Designing an antibody against a 2Fe-2S ferredoxin

The target, a 2Fe-2S ferredoxin from Cytophagales: MPKITIKNLNNQEVDLYDPNKSVLQHLGEAYIDWMQACGGKGRCTTCAMVVHNGTQYLNVLTAAEEKFKNLGRLNSNQRLACQCVASGDIVISTPEKYQLPHVNYSDN

The starting antibody Fv, with heavy-chain and light-chain variable domains: VH: QVQLKESGPGLVAPSQSLSITCTVSGLSLTRINVNWVRQPPGKGLEWLGMIFRNGKIAYNSTLKSRLSISKDNSKSQIFLKMNSLQTIDDARYYCVRGDNVNFRLAYWGQGTLVTVSA VL: QAVVTQESALTTSPGETVTLTCRSSTGAIEETHLMNWVQEKPDHLFTGLIGATESRIPGVPARFSGSLIGDKAALTITGAQTEDEAIYFCALGHKGVHVFGGGTKLTVL

Predicted structure:
Amino acid sequence: MPKITIKNLNNQEVDLYDPNKSVLQHLGEAYIDWMQACGGKGRCTTCAMVVHNGTQYLNVLTAAEEKFKNLGRLNSNQRLACQCVASGDIVISTPEKYQLPHVNYSDN
Amino acid sequence: QVQLKESGPGLVAPSQSLSITCTVSGLSLTRINVNWVRQPPGKGLEWLGMIFRNGKIAYNSTLKSRLSISKDNSKSQIFLKMNSLQTIDDARYYCVRGDNVNFRLAYWGQGTLVTVSA
Amino acid sequence: QAVVTQESALTTSPGETVTLTCRSSTGAIEETHLMNWVQEKPDHLFTGLIGATESRIPGVPARFSGSLIGDKAALTITGAQTEDEAIYFCALGHKGVHVFGGGTKLTVL
């Protein structure tokens, strides 16, 4: 079973059990708090994730991601968790800008 | 199906402490954030604080010295305590929870009226 | 300490589109502020409408939408109905702290 490893949450692992659900949906169902101001609809960048490993297992950039990349609001090492479906293991982190105050992030 | 119900003392003497209990049915407190909000008679809303699903707490900074929020997950209860009440603390007090996105002020209890008698 | 400002009152008619706004004294409202909109109806009935700026609470009619317009947050009611006559509060969120606006009384005539 593919898994998400969240580097800056002490390498916490989340199973990618449904190939039809987004990375953001898997995080939510595993009770991992992740910012999503637009509700996961690709209208904002707050669900951004830094992808450290496994980019080849993510779908191609969506139109929403291309728009934010062209606007300079999505970095080359970032994807929108709401726009991504993963077919293999990925390693991600929460960007510092979108970190939540009640969550204890790690330095790894 | 999920309900929140506030239970409080109704009448409190000046300089005394307020204790209010929010009972949540149909949902585990380990999965939600719960806010406390008040509305003085004929006035707007004031956010008092939030207890996060992991037990961390955020307080309104102007009231922090007088407030204590806690919970008991096994009883599905959240507690608000406020010290040194004065007539300016007259209000209807509400507990408010999110849905599947815990930062939303989605579902409100009916509120409990607290009057500080002179 | 943010001060959150709303129109004190607005009047609309059934079927019309009305937009309520919410402004912060500390600057432009951004996506990370996770704005909430809440409706108060008579006898202290509070209902969440919008959270996280634009996310509609389940069960809320589709005529309610939330957005950012310029440096403000907005609640738009497209095709207002007589039952939408209420007081509407916005809440500015930042790092787990909320600040409410003063509320807008919406009259539907």
């Amino acid at each position: 079973m593919p898994k998400i490893t969240i580097k800056n949450l002490n390498n916490q692992e989340v199973d990618l059990y449904d190939p039809n659900k987004s990375v953001l949906q898997h995080l939510g169902e595993a009770y991992i708090d992740w910012m999503q101001a637009c509700g996961g609809k690709g209208r904002c960048t707050t669900c951004a994730m830094v992808v450290h490993n496994g980019t080849q297992y993510l779908n191609v950039l969506t139109a929403a991601e291309e728009k934010f990349k062209n606007l300079g609001r999505l970095n080359s090492n970032q994807r929108l968790a709401c726009q991504c479906v993963a077919s293999g293991d990925i390693v991600i982190s929460t960007p510092e800008k979108y970190q939540l105050p009640h969550v204890n992030y790690s330095d790894n | 199906q999920v309900q929140l119900k506030e239970s409080g003392p109704g009448l409190v003497a000046p300089s005394q402490s307020l204790s209010i209990t929010c009972t949540v049915s149909g949902l585990s407190l380990t999965r939600i954030n719960v806010n406390w909000v008040r509305q003085p008679p004929g006035k707007g809303l004031e956010w008092l604080g939030m207890i996060f699903r992991n037990g961390k707490i955020a307080y309104n900074s102007t009231l922090k010295s007088r407030l204590s929020i806690s919970k008991d997950n096994s009883k599905s209860q959240i507690f608000l305590k406020m010290n040194s009440l004065q007539t300016i603390d007259d209000a209807r007090y509400y507990c408010v929870r999110g849905d599947n996105v815990n930062f939303r002020l989605a579902y409100w209890g009916q509120g409990t009226l607290v009057t500080v008698s002179a | 300490q943010a001060v959150v400002t709303q129109e004190s009152a607005l009047t609309t008619s059934p079927g019309e589109t009305v937009t309520l706004t919410c402004r912060s004294s500390t600057g432009a409202i951004e996506e990370t502020h996770l704005m909430n909109w809440v409706q108060e109806k008579p006898d202290h009935l509070f209902t969440g409408l919008i959270g996280a700026t634009e996310s509609r609470i389940p069960g809320v009619p589709a005529r309610f939408s939330g957005s950012l317009i310029g440096d403000k947050a907005a609640l738009t009611i497209t095709g207002a109905q007589t039952e939408d006559e209420a007081i509407y509060f916005c809440a500015l969120g930042h790092k787990g702290v909320h600040v409410f606006g003063g509320g807008t009384k919406l009259t539907v005539l």

The site lies in the target's loops, mainly Y31 to G39, R43 to T46 and Y98 to N104, along with R73. At the start, the heavy chain reaches Y31, D33, Q36, L100, H102 and N104, while the light chain meets M35, A37, C38, R43, C44, R73, Y98 and P101. Antibody positions are numbered sequentially along each chain.

All structures and binding effects here are computed rather than measured, so they may be mistaken. Each variant is built on and compared with the baseline, the best design so far.

1. What happens with heavy-chain R to G at position 31 and F to M at position 52? Result: the predicted stability of the complex is about the same, and neither mutation is kept. Glycine gives up the arginine's hydrogen bond and packing with target Y31, and heavy-chain R53 loses its bond to that tyrosine's backbone. Methionine rests against target H102 as phenylalanine did. The Y31 contacts seem dispensable here.

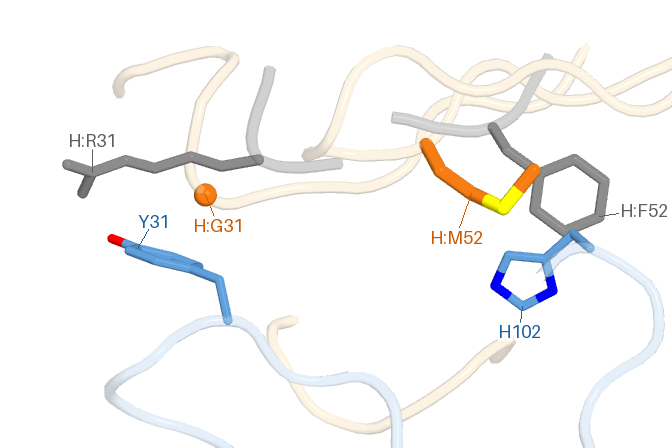
Heavy-chain R31G and F52M near target Y31 and H102, with old side chains in gray, new ones in orange and target residues in blue. Throughout, dashed lines are the polar contacts of just the one model drawn; the text counts only contacts that most of the models share.

2. What about heavy-chain R to T at position 31 with light-chain T to V at position 32? Result: no real change is predicted, so the baseline stays. Heavy-chain T31 also lets go of target Y31. The valine, similar in size to threonine but nonpolar, keeps target Y98 and loses M35, while heavy-chain V101 slips off target Q36. Again, removing the arginine has little apparent cost.

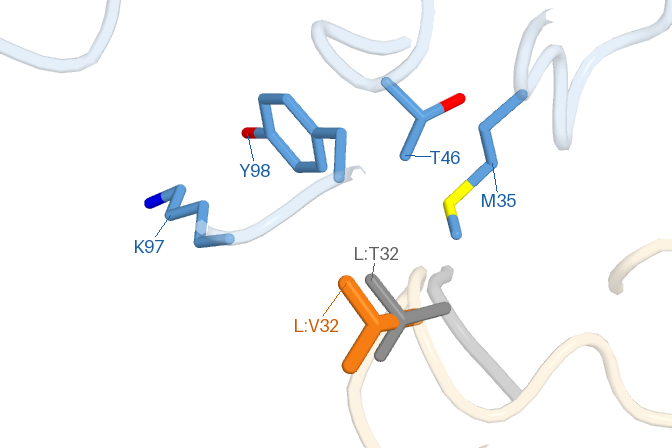
Light-chain T32V with target M35, T46, K97 and Y98.

3. How does heavy-chain V to S at position 101 fare with light-chain E to H at position 31? Result: the pair is predicted to destabilize the complex and is dropped. In the baseline, the valine packs against target Q36, and the glutamate touches C44 and forms a salt bridge with R73. The variant cannot be placed reliably, so its contacts are unknown. Losing either the nonpolar surface or the negative charge could be responsible.

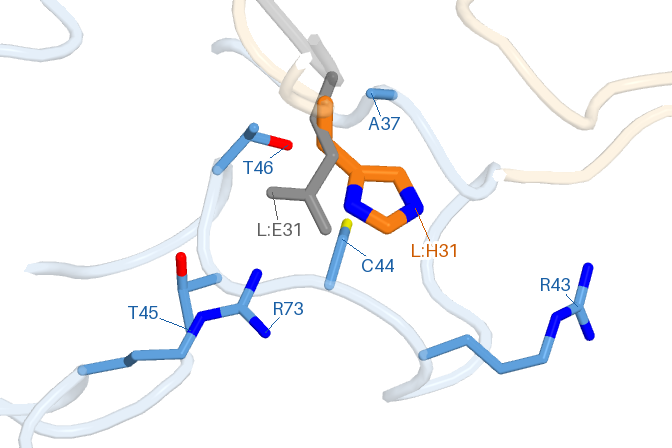
Light-chain E31H among target A37, R43, C44, T45, T46 and R73.

4. What follows from heavy-chain K to T at position 56 and F to L at position 103? Result: predicted stability holds level, and the baseline is unchanged. Threonine still touches target H102 but lacks lysine's hydrogen bond to N104. Leucine loses the ring's packing against L100 and H102, and heavy-chain N54 no longer bonds to the H102 backbone. The contacts do not explain why these losses cost so little.

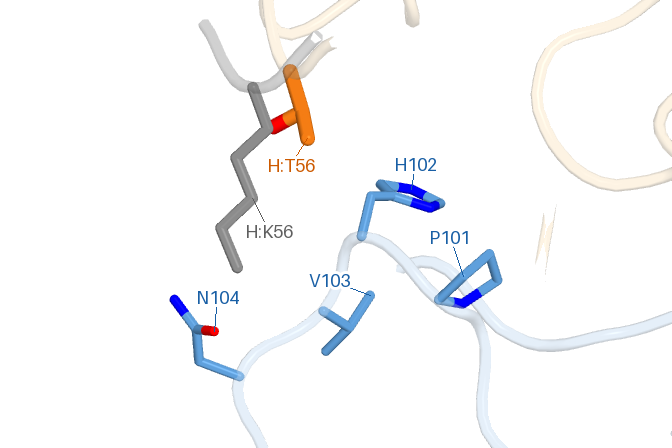
Heavy-chain K56T beside target P101, H102, V103 and N104.

5. What does light-chain A to P at position 52 do? Result: it is predicted to be roughly neutral and is not carried forward. Both residues lie against target A37. Proline restricts the backbone, but this loop appears to accommodate it.

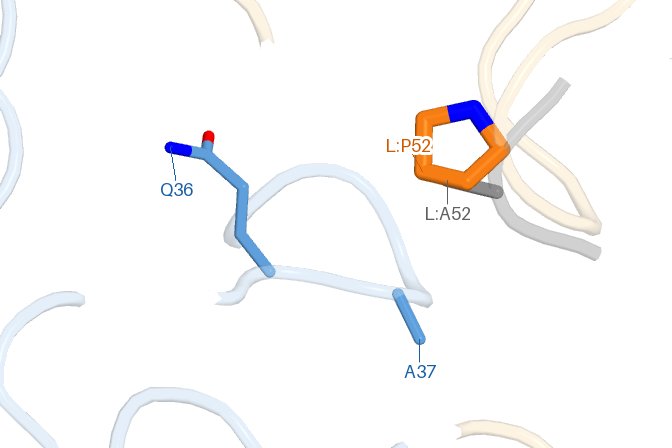
Light-chain A52P next to target Q36 and A37.

6. How about heavy-chain F to Y at position 103 plus light-chain S to R at position 55? Result: this variant is predicted to destabilize the complex, and it is set aside. The phenylalanine sat against target L100 and H102, and the serine only grazed G39. No dependable binding arrangement emerges afterwards. The added hydroxyl or the long, charged arginine may fit poorly, but the two cannot be separated.

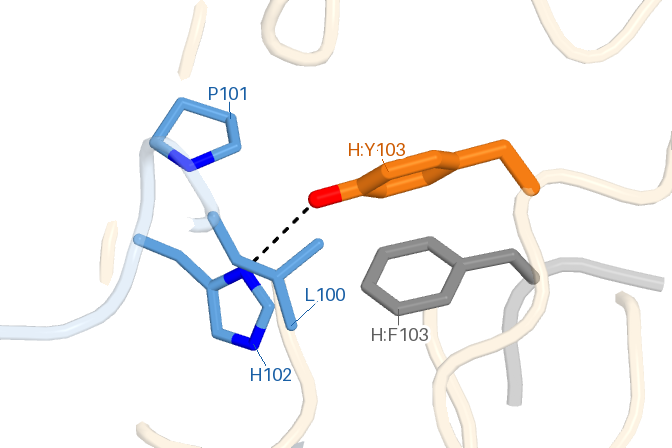
Heavy-chain F103Y with target L100, P101 and H102.

7. What comes of heavy-chain R to W at position 53 and light-chain G to D at position 96? Result: together they are predicted to stabilize the complex, and both enter the baseline. Glycine hardly reached target P101. Aspartate packs against P101 and H102 and hydrogen-bonds to both the backbone and side chain of H102, a natural role for a short hydrogen-bond acceptor. Tryptophan trades arginine's Y31 contacts and D33 salt bridge for a hydrogen bond to target D33.

The third heavy-chain loop also changes partners. Its V101 moves from target Q36 to L100, its N102 gains the W34 backbone and M35, and its F103 leaves L100 and H102.

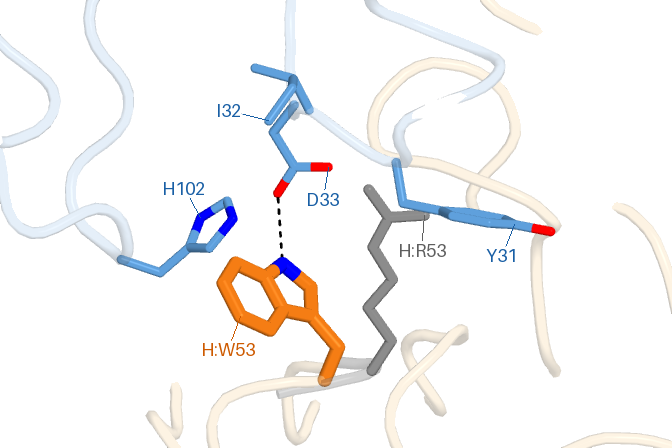
Heavy-chain R53W near target Y31, I32, D33 and H102.

8. What if heavy-chain W goes to F at position 53 and light-chain D to H at position 96? Result: the complex is predicted to be strongly destabilized, so the baseline stands. The variant's placement is too uncertain to read contacts from. Phenylalanine lacks the ring NH that can bond to target D33, and histidine puts a bulkier, mostly neutral ring where aspartate engaged H102. Either could matter.

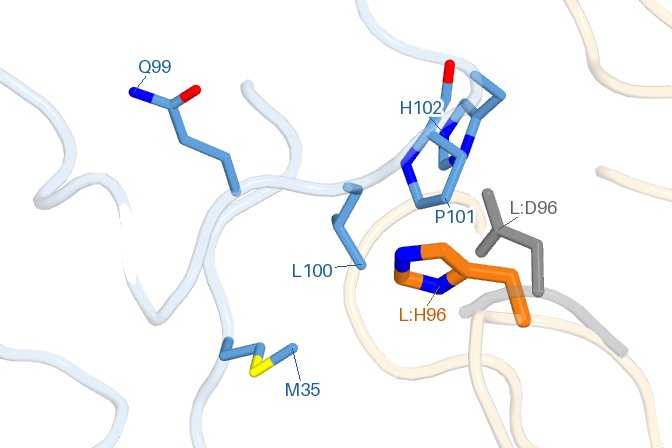
Light-chain D96H laid onto the baseline's pose, with target M35, Q99, L100, P101 and H102.

9. What is the effect of light-chain S to N at position 55? Result: this mutation is predicted to stabilize the complex and joins the baseline. Serine only brushed target A37, C38 and G39, whereas asparagine hydrogen-bonds to the backbone of Q36 and A37. Its longer reach and amide group probably suit this exposed stretch of main chain. Target A37 also gains contact with light-chain E31 and loses it with light-chain A52.

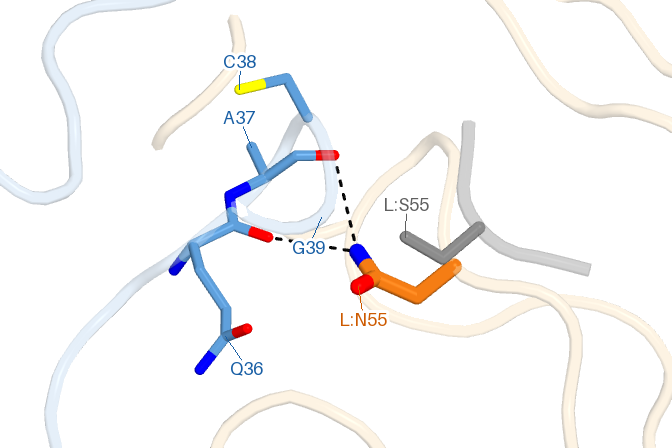
Light-chain S55N alongside target Q36, A37, C38 and G39.

10. How do heavy-chain N to R at position 54 and K to R at position 56 compare? Result: the prediction is a sharply destabilized complex, and both are discarded. The asparagine bonded to the backbone of target H102, while the lysine packed against H102 and bonded to N104. No reliable pose is found with the arginines. Since variant 4 lost those hydrogen bonds harmlessly, crowding or extra positive charge is a likelier cause.

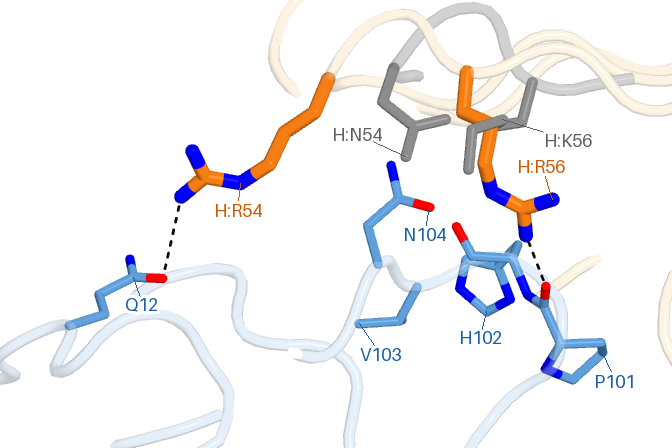
Heavy-chain N54R and K56R with target Q12, P101, H102, V103 and N104.

11. What happens when heavy-chain V to S at position 101 accompanies light-chain N to F at position 55? Result: they are predicted to destabilize the complex greatly and are not kept. Valine packed against target D33, W34 and L100, which serine merely skims, and neighboring heavy-chain N102 loses W34 and M35. Phenylalanine touches target G39 but cannot make asparagine's bonds to the Q36 and A37 backbone. Both chains lose grip, so both mutations may contribute.

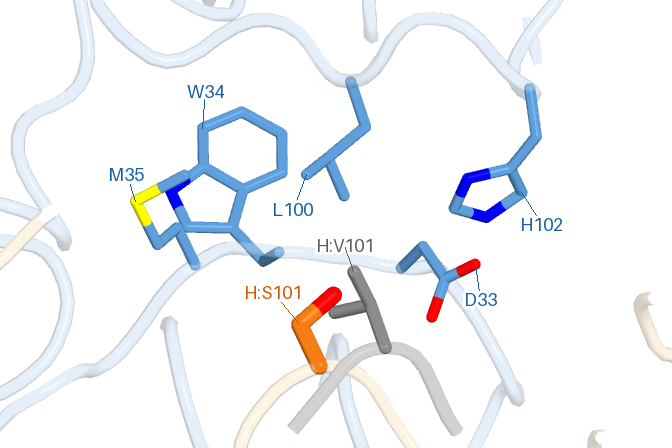
Heavy-chain V101S near target D33, W34, M35, L100 and H102.

12. What about heavy-chain R to K at position 104 with light-chain D to T at position 96? Result: a large destabilization is predicted, leaving the baseline in place. The arginine had only glancing contact with target L100 and H102, while the aspartate was closely engaged with P101 and H102. The variant has no trustworthy pose. The uncharged, branched threonine is the more obvious suspect, though the arginine could be supporting its own loop.

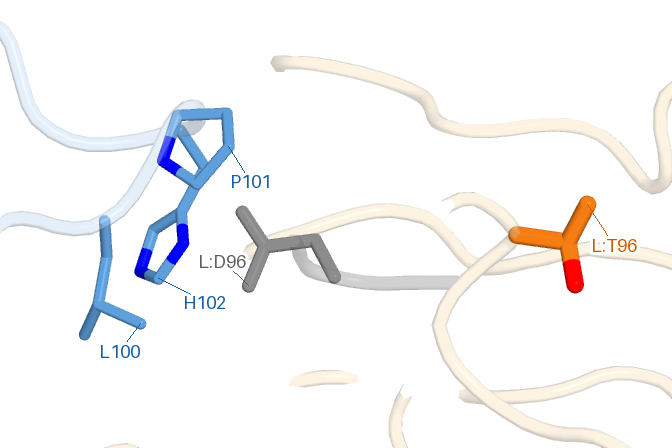
Light-chain D96T overlaid on the baseline's pose, beside target L100, P101 and H102.

13. Where do heavy-chain R to Y at position 104 and light-chain N to D at position 55 lead? Result: this pair is predicted to destabilize the complex severely and is rejected. How it would sit on the target is unclear. Aspartate has asparagine's shape but cannot donate hydrogen bonds, which may matter at the backbone of target Q36 and A37. Replacing the arginine at the edge of L100 and H102 could also contribute.

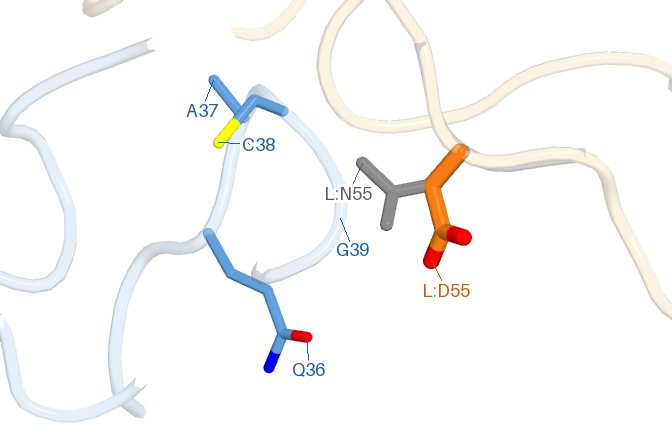
Light-chain N55D placed on the baseline's pose, with target Q36, A37, C38 and G39.

14. What do heavy-chain N to D at position 33 and D to E at position 99 bring? Result: the complex is predicted to be stabilized, and both mutations are carried forward. Neither original residue touches the target steadily, and nor does the new glutamate. The new aspartate even lies near the like charge of target D33. Heavy-chain V101 gains packing against target M35, so an indirect effect on loop shape is possible, but the direct contacts do not explain the gain.

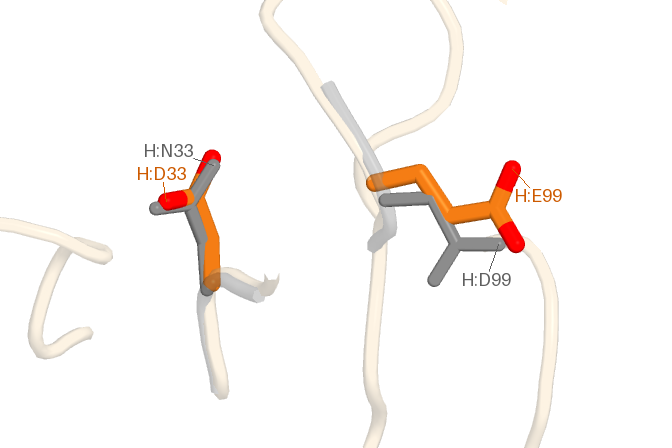
Heavy-chain N33D and D99E, with no target residue close enough to draw.

15. How does heavy-chain V to A at position 101 do with light-chain D to S at position 96? Result: these smaller residues are predicted to destabilize the complex markedly, and neither is adopted. Valine packed against target D33, M35 and L100, with its backbone bonded to D33, while aspartate held P101 and H102. The variant yields no credible pose. Shorter side chains may fail to reach at either place.

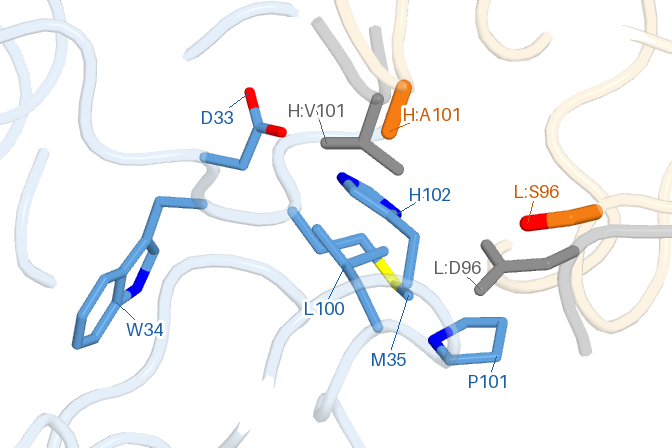
Heavy-chain V101A and light-chain D96S with target D33, W34, M35, L100, P101 and H102.

16. What about heavy-chain V to I at position 101 and light-chain E to D at position 54? Result: the predicted destabilization is large, so the baseline remains. Isoleucine keeps target M35 and L100 but loses the packing and backbone bond with D33. Aspartate keeps the salt bridge to target R43 but loses glutamate's C38 packing and its backbone bond to A37.

Heavy-chain N102 also releases target W34 and M35, and light-chain L34 shifts from M35 to A37, which light-chain A52 touches again. Each mutation adds or removes just one carbon, suggesting a tight fit at one or both positions.

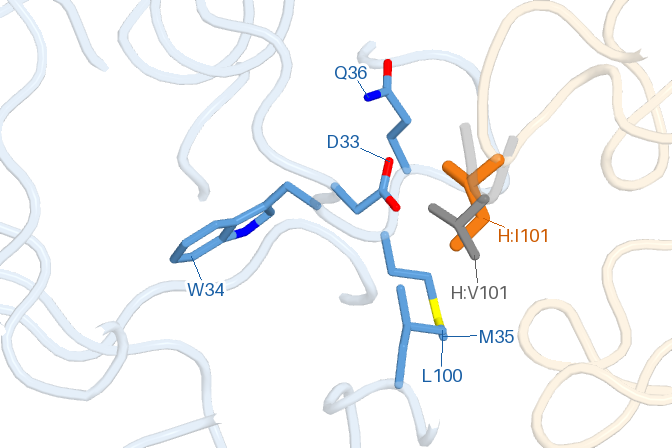
Heavy-chain V101I against target D33, W34, M35, Q36 and L100.

17. What follows from heavy-chain N to D at position 100 and light-chain D to Y at position 96? Result: the variant is predicted to destabilize the complex heavily and goes no further. Its position on the target is unresolved. The asparagine lay just within reach of target D33, so a negative charge there may be repelled. Tyrosine, meanwhile, is probably too bulky to reproduce aspartate's bonds to H102.

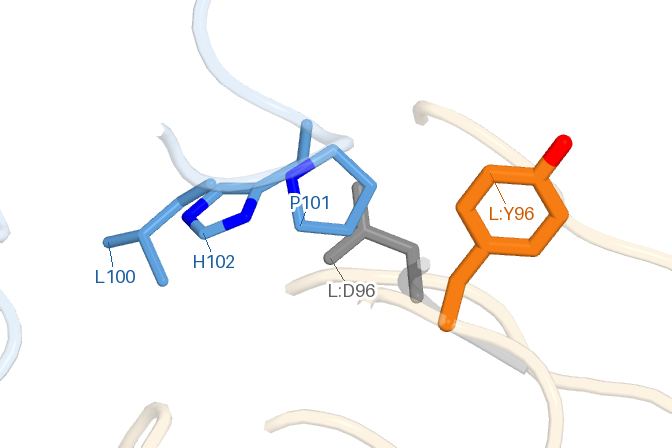
Light-chain D96Y beside target L100, P101 and H102.

18. What does heavy-chain W to R at position 53, restoring the original residue, do? Result: predicted stability is essentially unchanged, and tryptophan stays. Its hydrogen bond to target D33 gives way to faint arginine contacts with Y31 and D33. This suggests that light-chain D96 supplied most of the gain in variant 7, although the surrounding design has since changed.

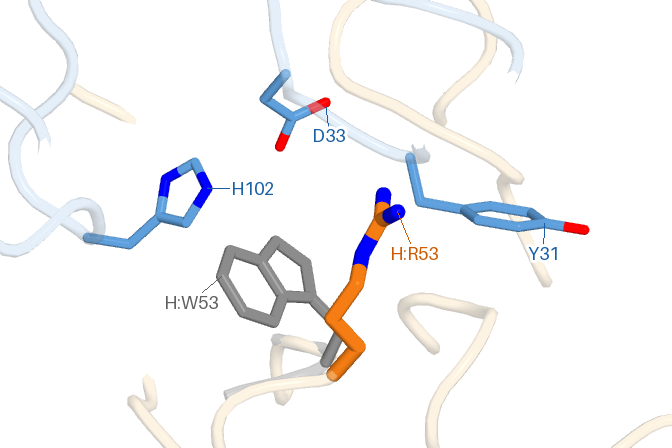
Heavy-chain W53R with target Y31, D33 and H102.

The best design overall is variant 14, which is predicted to form a far more stable complex than the start, with a confidently modelled interface. It carries heavy-chain N33D, R53W and D99E and light-chain S55N and G96D.

Its sequence: VH: QVQLKESGPGLVAPSQSLSITCTVSGLSLTRIDVNWVRQPPGKGLEWLGMIFWNGKIAYNSTLKSRLSISKDNSKSQIFLKMNSLQTIDDARYYCVRGENVNFRLAYWGQGTLVTVSA VL: QAVVTQESALTTSPGETVTLTCRSSTGAIEETHLMNWVQEKPDHLFTGLIGATENRIPGVPARFSGSLIGDKAALTITGAQTEDEAIYFCALGHKDVHVFGGGTKLTVL

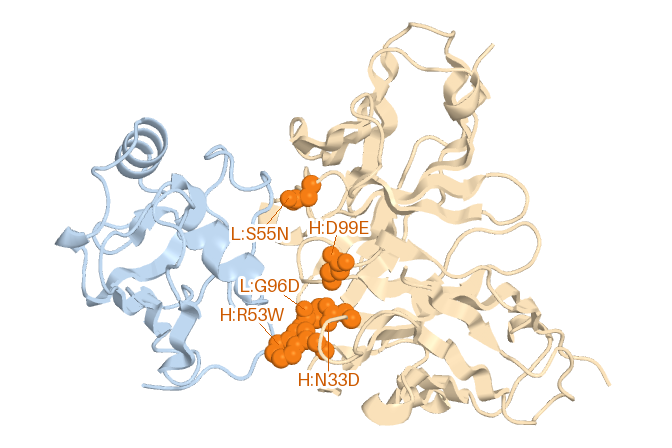
The whole final complex, with the target in pale blue, the antibody in pale orange and side chains that differ from the start as orange spheres.

So what does this target want? The predictions favor compact polar side chains that hydrogen-bond to its loop backbones. The clearest case is asparagine at light-chain 55, facing target Q36 and A37. Aspartate at light-chain 96, against P101 and H102, is also favored: every variant replacing it fares far worse, though each carries a second mutation.

Between these, the predictions favor valine at heavy-chain 101, against target D33, M35 and L100, with heavy-chain N102 bonding to the W34 and Q36 backbone. Glutamate at light-chain 54 reaches target A37, C38 and R43 together. Heavy-chain D33 and E99 are favored as a pair, for unclear reasons. There appears to be more freedom at heavy-chain 31, 52 and 53 and light-chain 32 and 52.

The changes to avoid, all inferred from paired mutations, are replacing light-chain N55 or D96, resizing heavy-chain V101, shortening light-chain E54, swapping out heavy-chain R104 or light-chain E31, and placing arginines at both heavy-chain 54 and 56.